Researcher: The target is a DUF4911 domain-containing protein from Fusobacteriota, with this sequence: MNSLEFYIKTDKKNIDFINKTIEAYEGMGIVRTLDPKNGLIKIITLDYYEDDIRNILNGLYKYDVELEIIDERNWEGEL

The starting minibinder is: GKSNFEVAKELYNEIVSKFPDEKNVREFAKNVLTAAARLEAAGEGDDDDYLAALASVRDGIIILRMMLRVLRRQ

Predicted complex (target, then binder):
Amino acid sequence: MNSLEFYIKTDKKNIDFINKTIEAYEGMGIVRTLDPKNGLIKIITLDYYEDDIRNILNGLYKYDVELEIIDERNWEGEL
Amino acid sequence: GKSNFEVAKELYNEIVSKFPDEKNVREFAKNVLTAAARLEAAGEGDDDDYLAALASVRDGIIILRMMLRVLRRQ
Repeated sequence: MNSLEFYIKTDKKNIDFINKTIEAYEGMGIVRTLDPKNGLIKIITLDYYEDDIRNILNGLYKYDVELEIIDERNWEGEL
Repeated sequence: GKSNFEVAKELYNEIVSKFPDEKNVREFAKNVLTAAARLEAAGEGDDDDYLAALASVRDGIIILRMMLRVLRRQ
């Protein structure tokens, strides 16, 4: 079981909604804003939750939230 | 309250004791503990390098708690 990061490009207006959506699934992941001006965020989770996170993100189109997963990394504990 | 180093040490000790076969989780916990120890030894600062290291250690602790939550359910 490893840490997993999703790098996401979205419209900056959607950042707060994405944050709240992920936070509603308590303990599944945390959202960090990398560049608020350009809508660049990452979601830090576990590979255990990978499919759950993908399903949540895919469901966001129902709320007119367009986003692109631009990179996905396994993080094996290096800080 | 407990320091980040004390929290990281407790989480690491639980992982090693209860989940010795979880190699990747142990290595992640060791890295967080090492980073927390270095930060505590460096002393408190407010420059960008210190604040970034502190944020990384805090995030690492959150991830460790997530890992333990999953492992304890199994």

Modeller: Every structure and every effect on binding here is a model's prediction, and none has been measured.

Researcher: What does N24E do, in the binder's helix 2?

Modeller: The modelled interface improves. Both asparagine and glutamate lie against the target's N2, so the contacts don't explain the gain. N24E is carried forward, and this design becomes the incumbent.

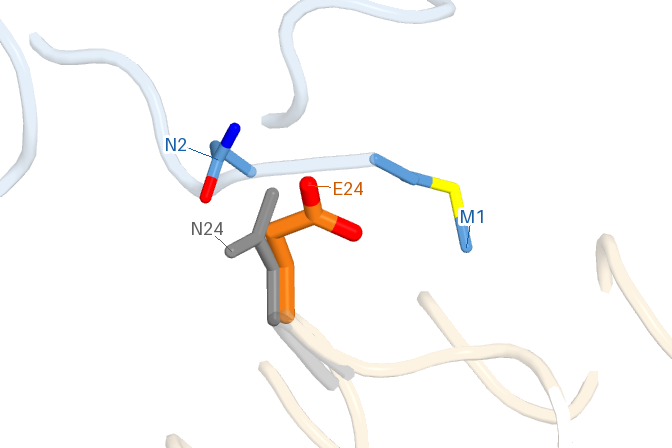
N24E beside target M1 and N2, with the old side chain gray, the new one orange and target residues blue. Throughout, dashed lines are the polar contacts of just the one model drawn; the text counts only contacts that most of the models share.

Researcher: What about M67I, in helix 3?

Modeller: Predicted binding is much weaker. Methionine touches the target's M1, N2 and L46, whereas isoleucine meets target F17 instead. Binder V25 and L71 also lose M1, and binder M66 loses T45. The shorter, branched side chain probably cannot fill the same space, and the binder shifts.

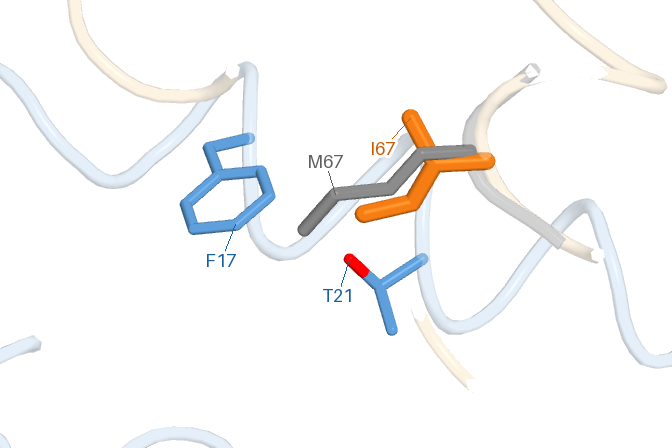
M67I with target F17 and T21, the old binder laid onto the new pose.

Researcher: And D59P, on the same helix?

Modeller: It is predicted to weaken binding. Aspartate forms a salt bridge with the target's R32, while proline only grazes R32 and I30. Binder I63 also loses target W75, though a few contacts appear elsewhere. Losing the charge pair is a likely cost, and proline may strain the helix.

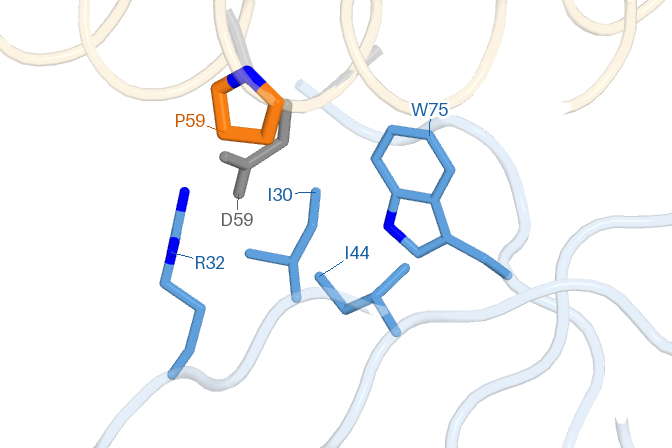
D59P with target I30, R32, I44 and W75.

Researcher: Suppose D59E comes together with M66L, also in helix 3.

Modeller: The modelled interface deteriorates. Glutamate gives up the target's R32 for a salt bridge with K42, packs against I44 and W75 and hydrogen-bonds to W75, but also approaches the like-charged E5. Leucine keeps methionine's contacts with target T45 and L46, adding G27 and G29. Repulsion may offset the new contacts, but neither edit can be blamed alone.

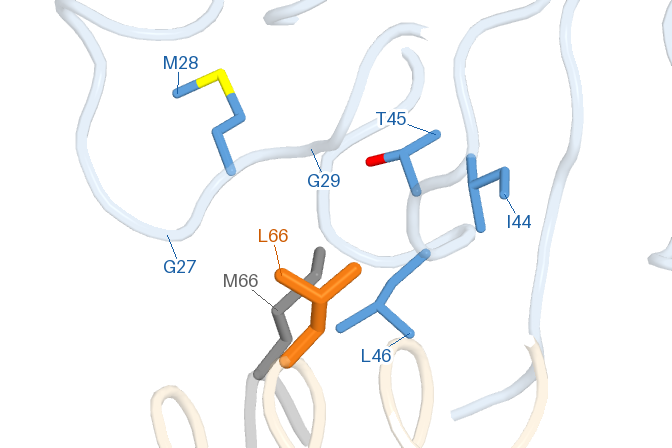
M66L with target G27, M28, G29, I44, T45 and L46.

Researcher: How does V32F in helix 2 fare alongside M66H?

Modeller: This pair is predicted to weaken binding greatly. In the incumbent, V32 rests on the target's L79, and M66 on T45 and L46. The variant has no reliable placement on the target. Phenylalanine may be too bulky or histidine too polar, but their effects can't be separated.

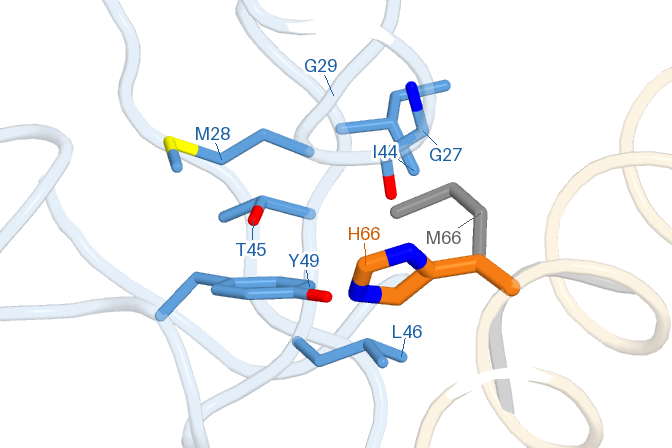
M66H by target G27 to G29, I44 to L46 and Y49, the variant laid onto the earlier design's pose.

Researcher: What happens with D59Y?

Modeller: Predicted binding is weaker. Tyrosine lies against the target's R32, I44 and W75, but cannot make a salt bridge. All three replacements for D59 lose the pairing with R32 and sit in poorer designs, which suggests that extra packing is no substitute for it.

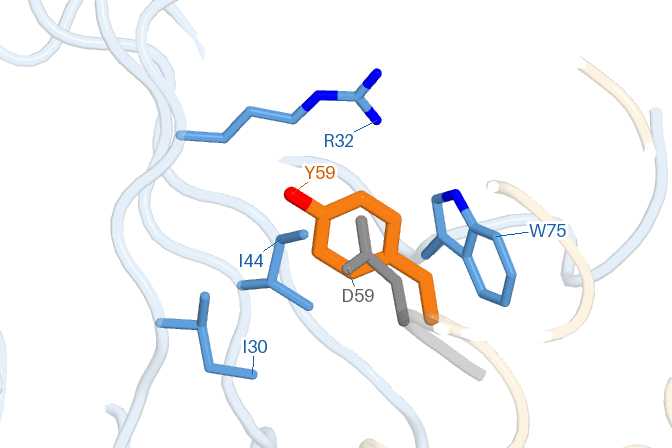
D59Y with target I30, R32, I44 and W75.

Researcher: Take A42L in helix 2 with I62M in helix 3.

Modeller: The modelled interface is essentially unchanged. Binder position 42 has no lasting contact with the target as either residue. Methionine at 62 touches target I30 just as isoleucine does, and binder M66 now reaches I30 too. The incumbent stays.

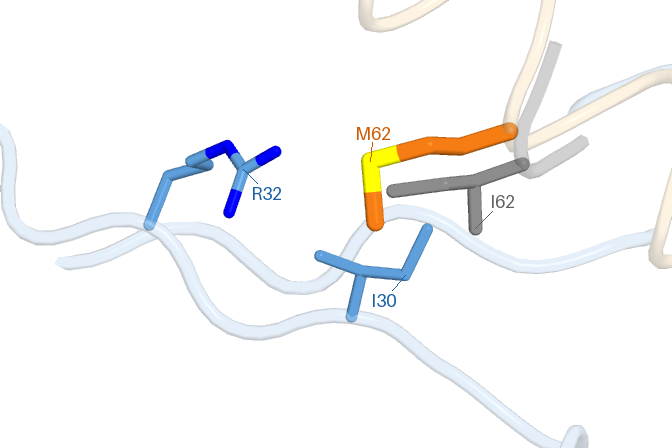
I62M with target I30 and R32.

Researcher: What does E24F do?

Modeller: The modelled interface deteriorates sharply. Phenylalanine still touches the target's N2. Farther off, binder I63 trades target W75 for I30, and binder M67 gains S3. An aromatic ring may suit this polar neighbour less well than asparagine or glutamate, though the contacts hardly account for the size of the loss.

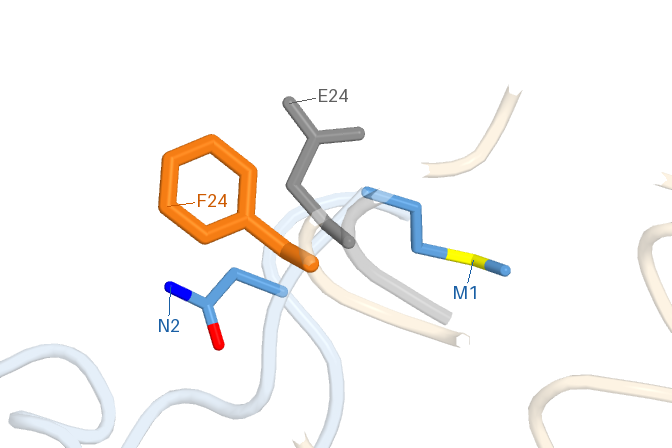
E24F with target M1 and N2.

Researcher: And V25M, one residue along?

Modeller: It is predicted to weaken binding. Valine packs against the target's M1, while methionine only brushes it, and a new contact between binder D59 and target I44 does not compensate. Compact valine seems to fit here better than a longer, flexible chain.

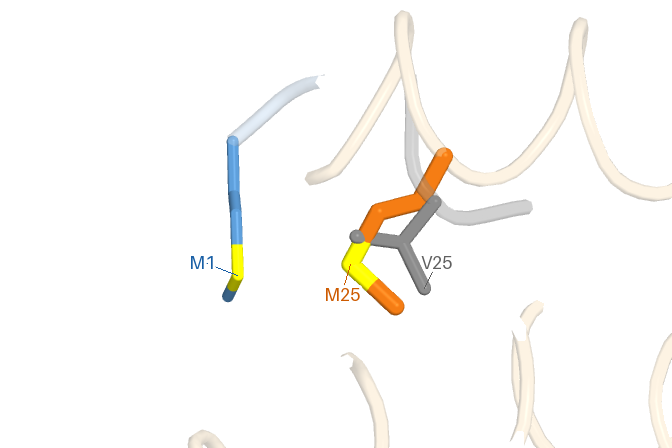
V25M with target M1.

Researcher: What about I62M by itself?

Modeller: Predicted binding is far weaker. Isoleucine sits on the target's I30, but with methionine the complex has no dependable pose. The same edit makes no real difference when paired with A42L, and the contacts don't say why, so it would be rash to infer that methionine cannot fit.

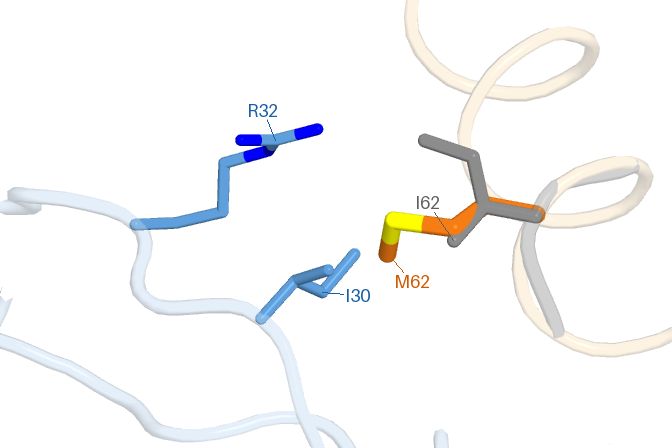
I62M by target I30 and R32, the variant laid onto the earlier design's pose.

Researcher: How about V57G with I62Q, both in helix 3?

Modeller: Predicted binding stays about level. Valine only skims the target's L79, and glycine makes no steady contact. Glutamine keeps isoleucine's contact with target I30 and adds a hydrogen bond to R32, while binder M66 also gains I30. A polar residue can apparently be accommodated at 62, at least in this pairing. Neither edit is kept.

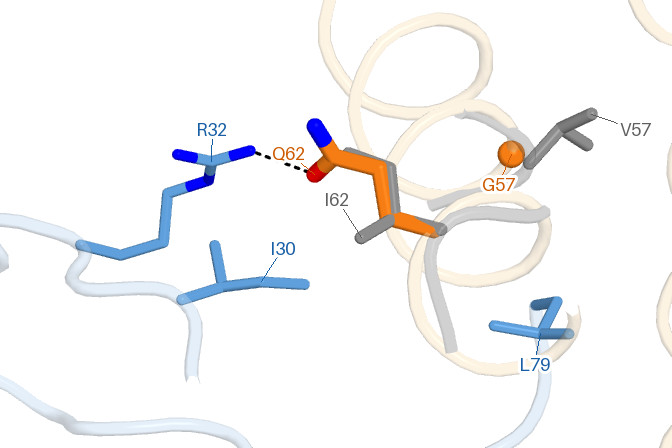
I62Q and V57G with target I30, R32 and L79.

Researcher: What comes of V25W?

Modeller: The modelled interface deteriorates severely. Valine's contact with the target's M1 gives way to a complex that cannot be placed with confidence. Since methionine also does worse, the likely lesson is that position 25 has little room for anything larger.

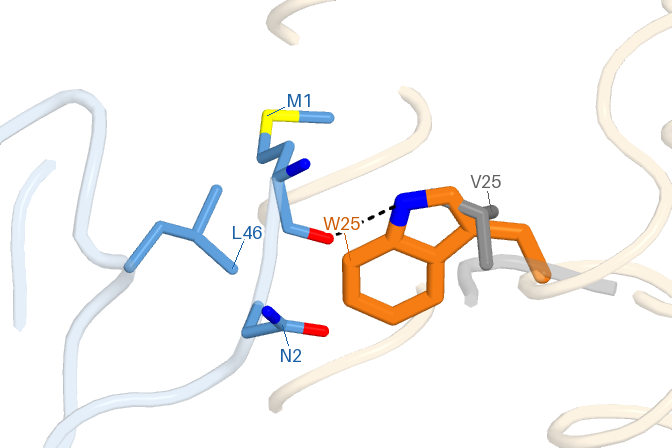
V25W with target M1, N2 and L46.

Researcher: And V70P, near the end of helix 3?

Modeller: This edit is predicted to weaken binding greatly. Valine touches the target's M1, Y48 and Y49, and proline keeps only the first two. Proline also lacks the backbone NH that a helix uses for hydrogen bonding, so distortion may add to the loss.

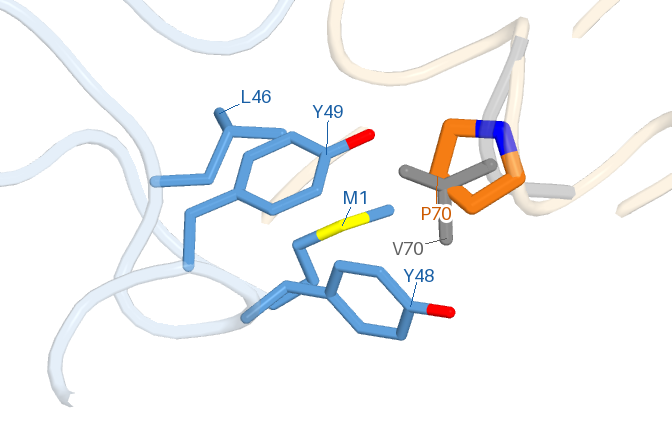
V70P with target M1, L46, Y48 and Y49.

Researcher: What does L71E do, next door?

Modeller: Predicted binding is much weaker. Leucine packs on the target's M1, whereas glutamate has no stable target contact. Binder M67 loses target N2 and binder V70 loses Y49. Elsewhere, binder F19 reaches M1, D59 reaches I44 and E24 hydrogen-bonds to N2. A charge is probably a poor partner for M1's greasy side chain, and the interface rearranges.

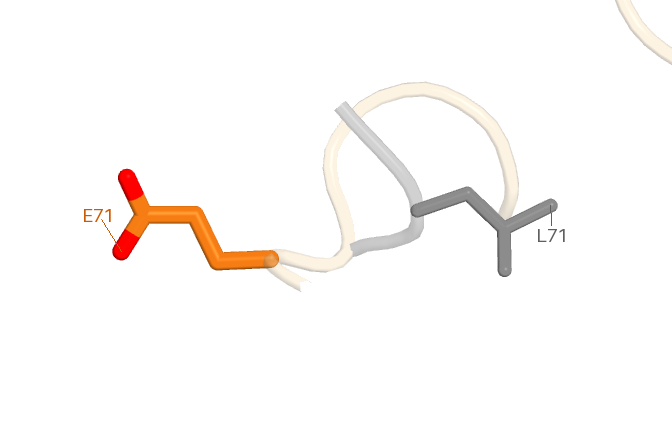
L71E, the old binder laid onto the new pose, with no target residue close enough to draw.

Researcher: Consider I63R with V70I, both in helix 3.

Modeller: The modelled interface deteriorates badly. Arginine keeps I63's contacts with the target's S3, I44 and W75, and adds a hydrogen bond to S3 and a salt bridge with E5. Isoleucine at 70 touches target M1, Y48 and Y49, as valine does. The contacts look richer, but partly burying a charge beside I44 and W75 may cost more than they return.

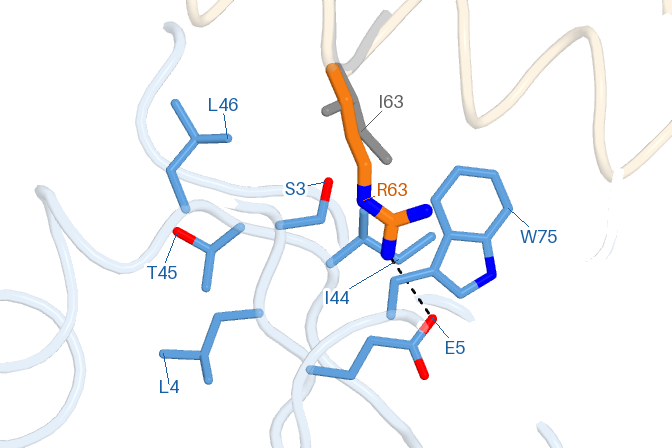
I63R with target S3, L4, E5, I44, T45, L46 and W75.

Researcher: And if I63R is paired with V70M?

Modeller: Again, predicted binding is far weaker. Arginine makes the same two polar bonds, but now lies near the target's like-charged K42. Methionine adds target L46 to valine's contacts, while binder I62 loses I30 and binder M66 gains I30 and I44. The shared arginine is a natural suspect, but both designs also enlarge V70, so the cause stays open.

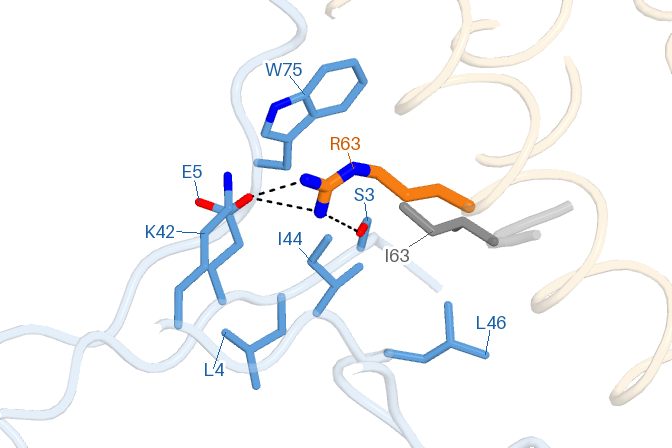
I63R with target S3, L4, E5, K42, I44, L46 and W75.

Researcher: What is the effect of V32S?

Modeller: It is predicted to strengthen binding. Valine packs against the target's L79, while serine scarcely reaches it, and binder S56 picks up that contact. A smaller side chain may let the target's last residue settle better, a reading consistent with the poor design containing V32F. V32S joins N24E in the incumbent.

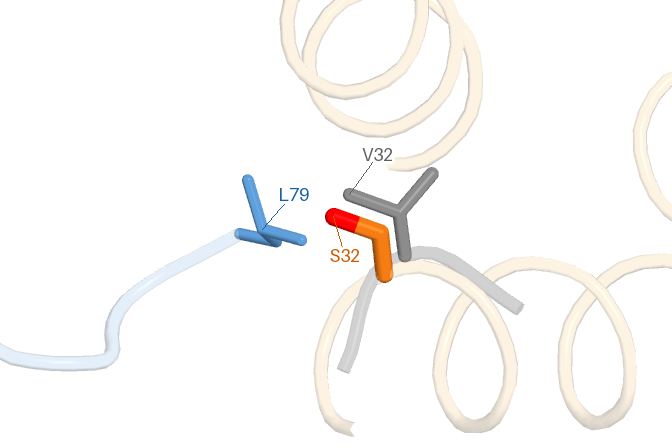
V32S with target L79.

Researcher: What about A55Q with G60M, in helix 3?

Modeller: The modelled interface improves. Alanine has no steady target contact, and glutamine just brushes the target's R32. Glycine hardly meets target L79, but methionine packs against W75, G77, E78 and L79. Binder F28 gains target E76 and G77, and binder N31 hydrogen-bonds to the E76 backbone, while binder S56 loses L79 and I63 loses S3. Methionine plausibly fills a gap beside the target's tail, though neither edit is tested alone. Both are carried forward.

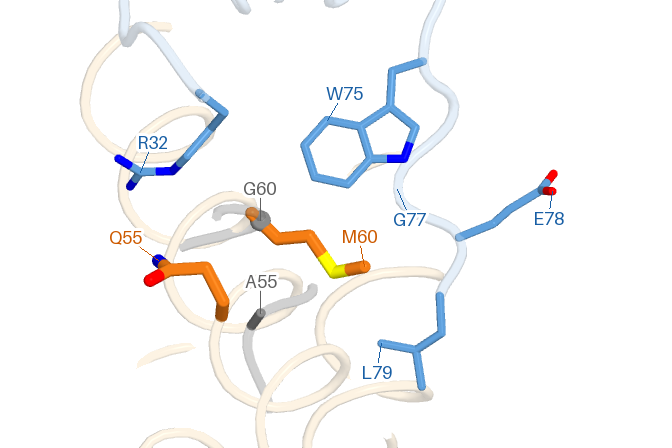
G60M and A55Q with target R32, W75, G77, E78 and L79.

Researcher: Which design is best overall?

Modeller: The one carrying N24E, V32S, A55Q and G60M. Its predicted binding is much stronger than the starting design's, and its interface is modelled with confidence. Its sequence is: GKSNFEVAKELYNEIVSKFPDEKEVREFAKNSLTAAARLEAAGEGDDDDYLAALQSVRDMIIILRMMLRVLRRQ

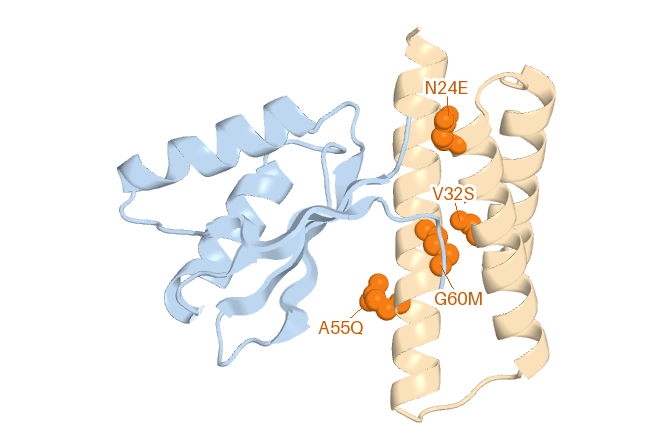
The final complex, with the target pale blue, the binder pale orange and side chains that differ from the start as orange spheres.

Researcher: What does this target want from a binder?

Modeller: The predictions favor a largely hydrophobic face on helices 2 and 3, with a few well-placed polar groups. Around the target's M1, they favor compact V25, flexible M67 and nonpolar V70 and L71, with V70 also meeting Y48 and Y49. Glutamate does best at binder position 24, beside target N2.

Across the middle, binder I62 covers target I30, I63 covers I44, and M66 lies on G27 to G29, L46 and Y49. Aspartate is preferred at 59, where it pairs with target R32.

The target's tail, W75 to L79, is held by the binder's aromatic F28, the backbone hydrogen bond from N31, small A35 and the long nonpolar M60, which arrives together with Q55. Small serine is favored at 32.

The predictions argue against bulk at binder positions 24 and 25, proline at 59 or 70, isoleucine at 67, glutamate at 71 and, less certainly, arginine at 63. New contacts alone are a poor guide, since several designs gain them and still have weaker predicted binding.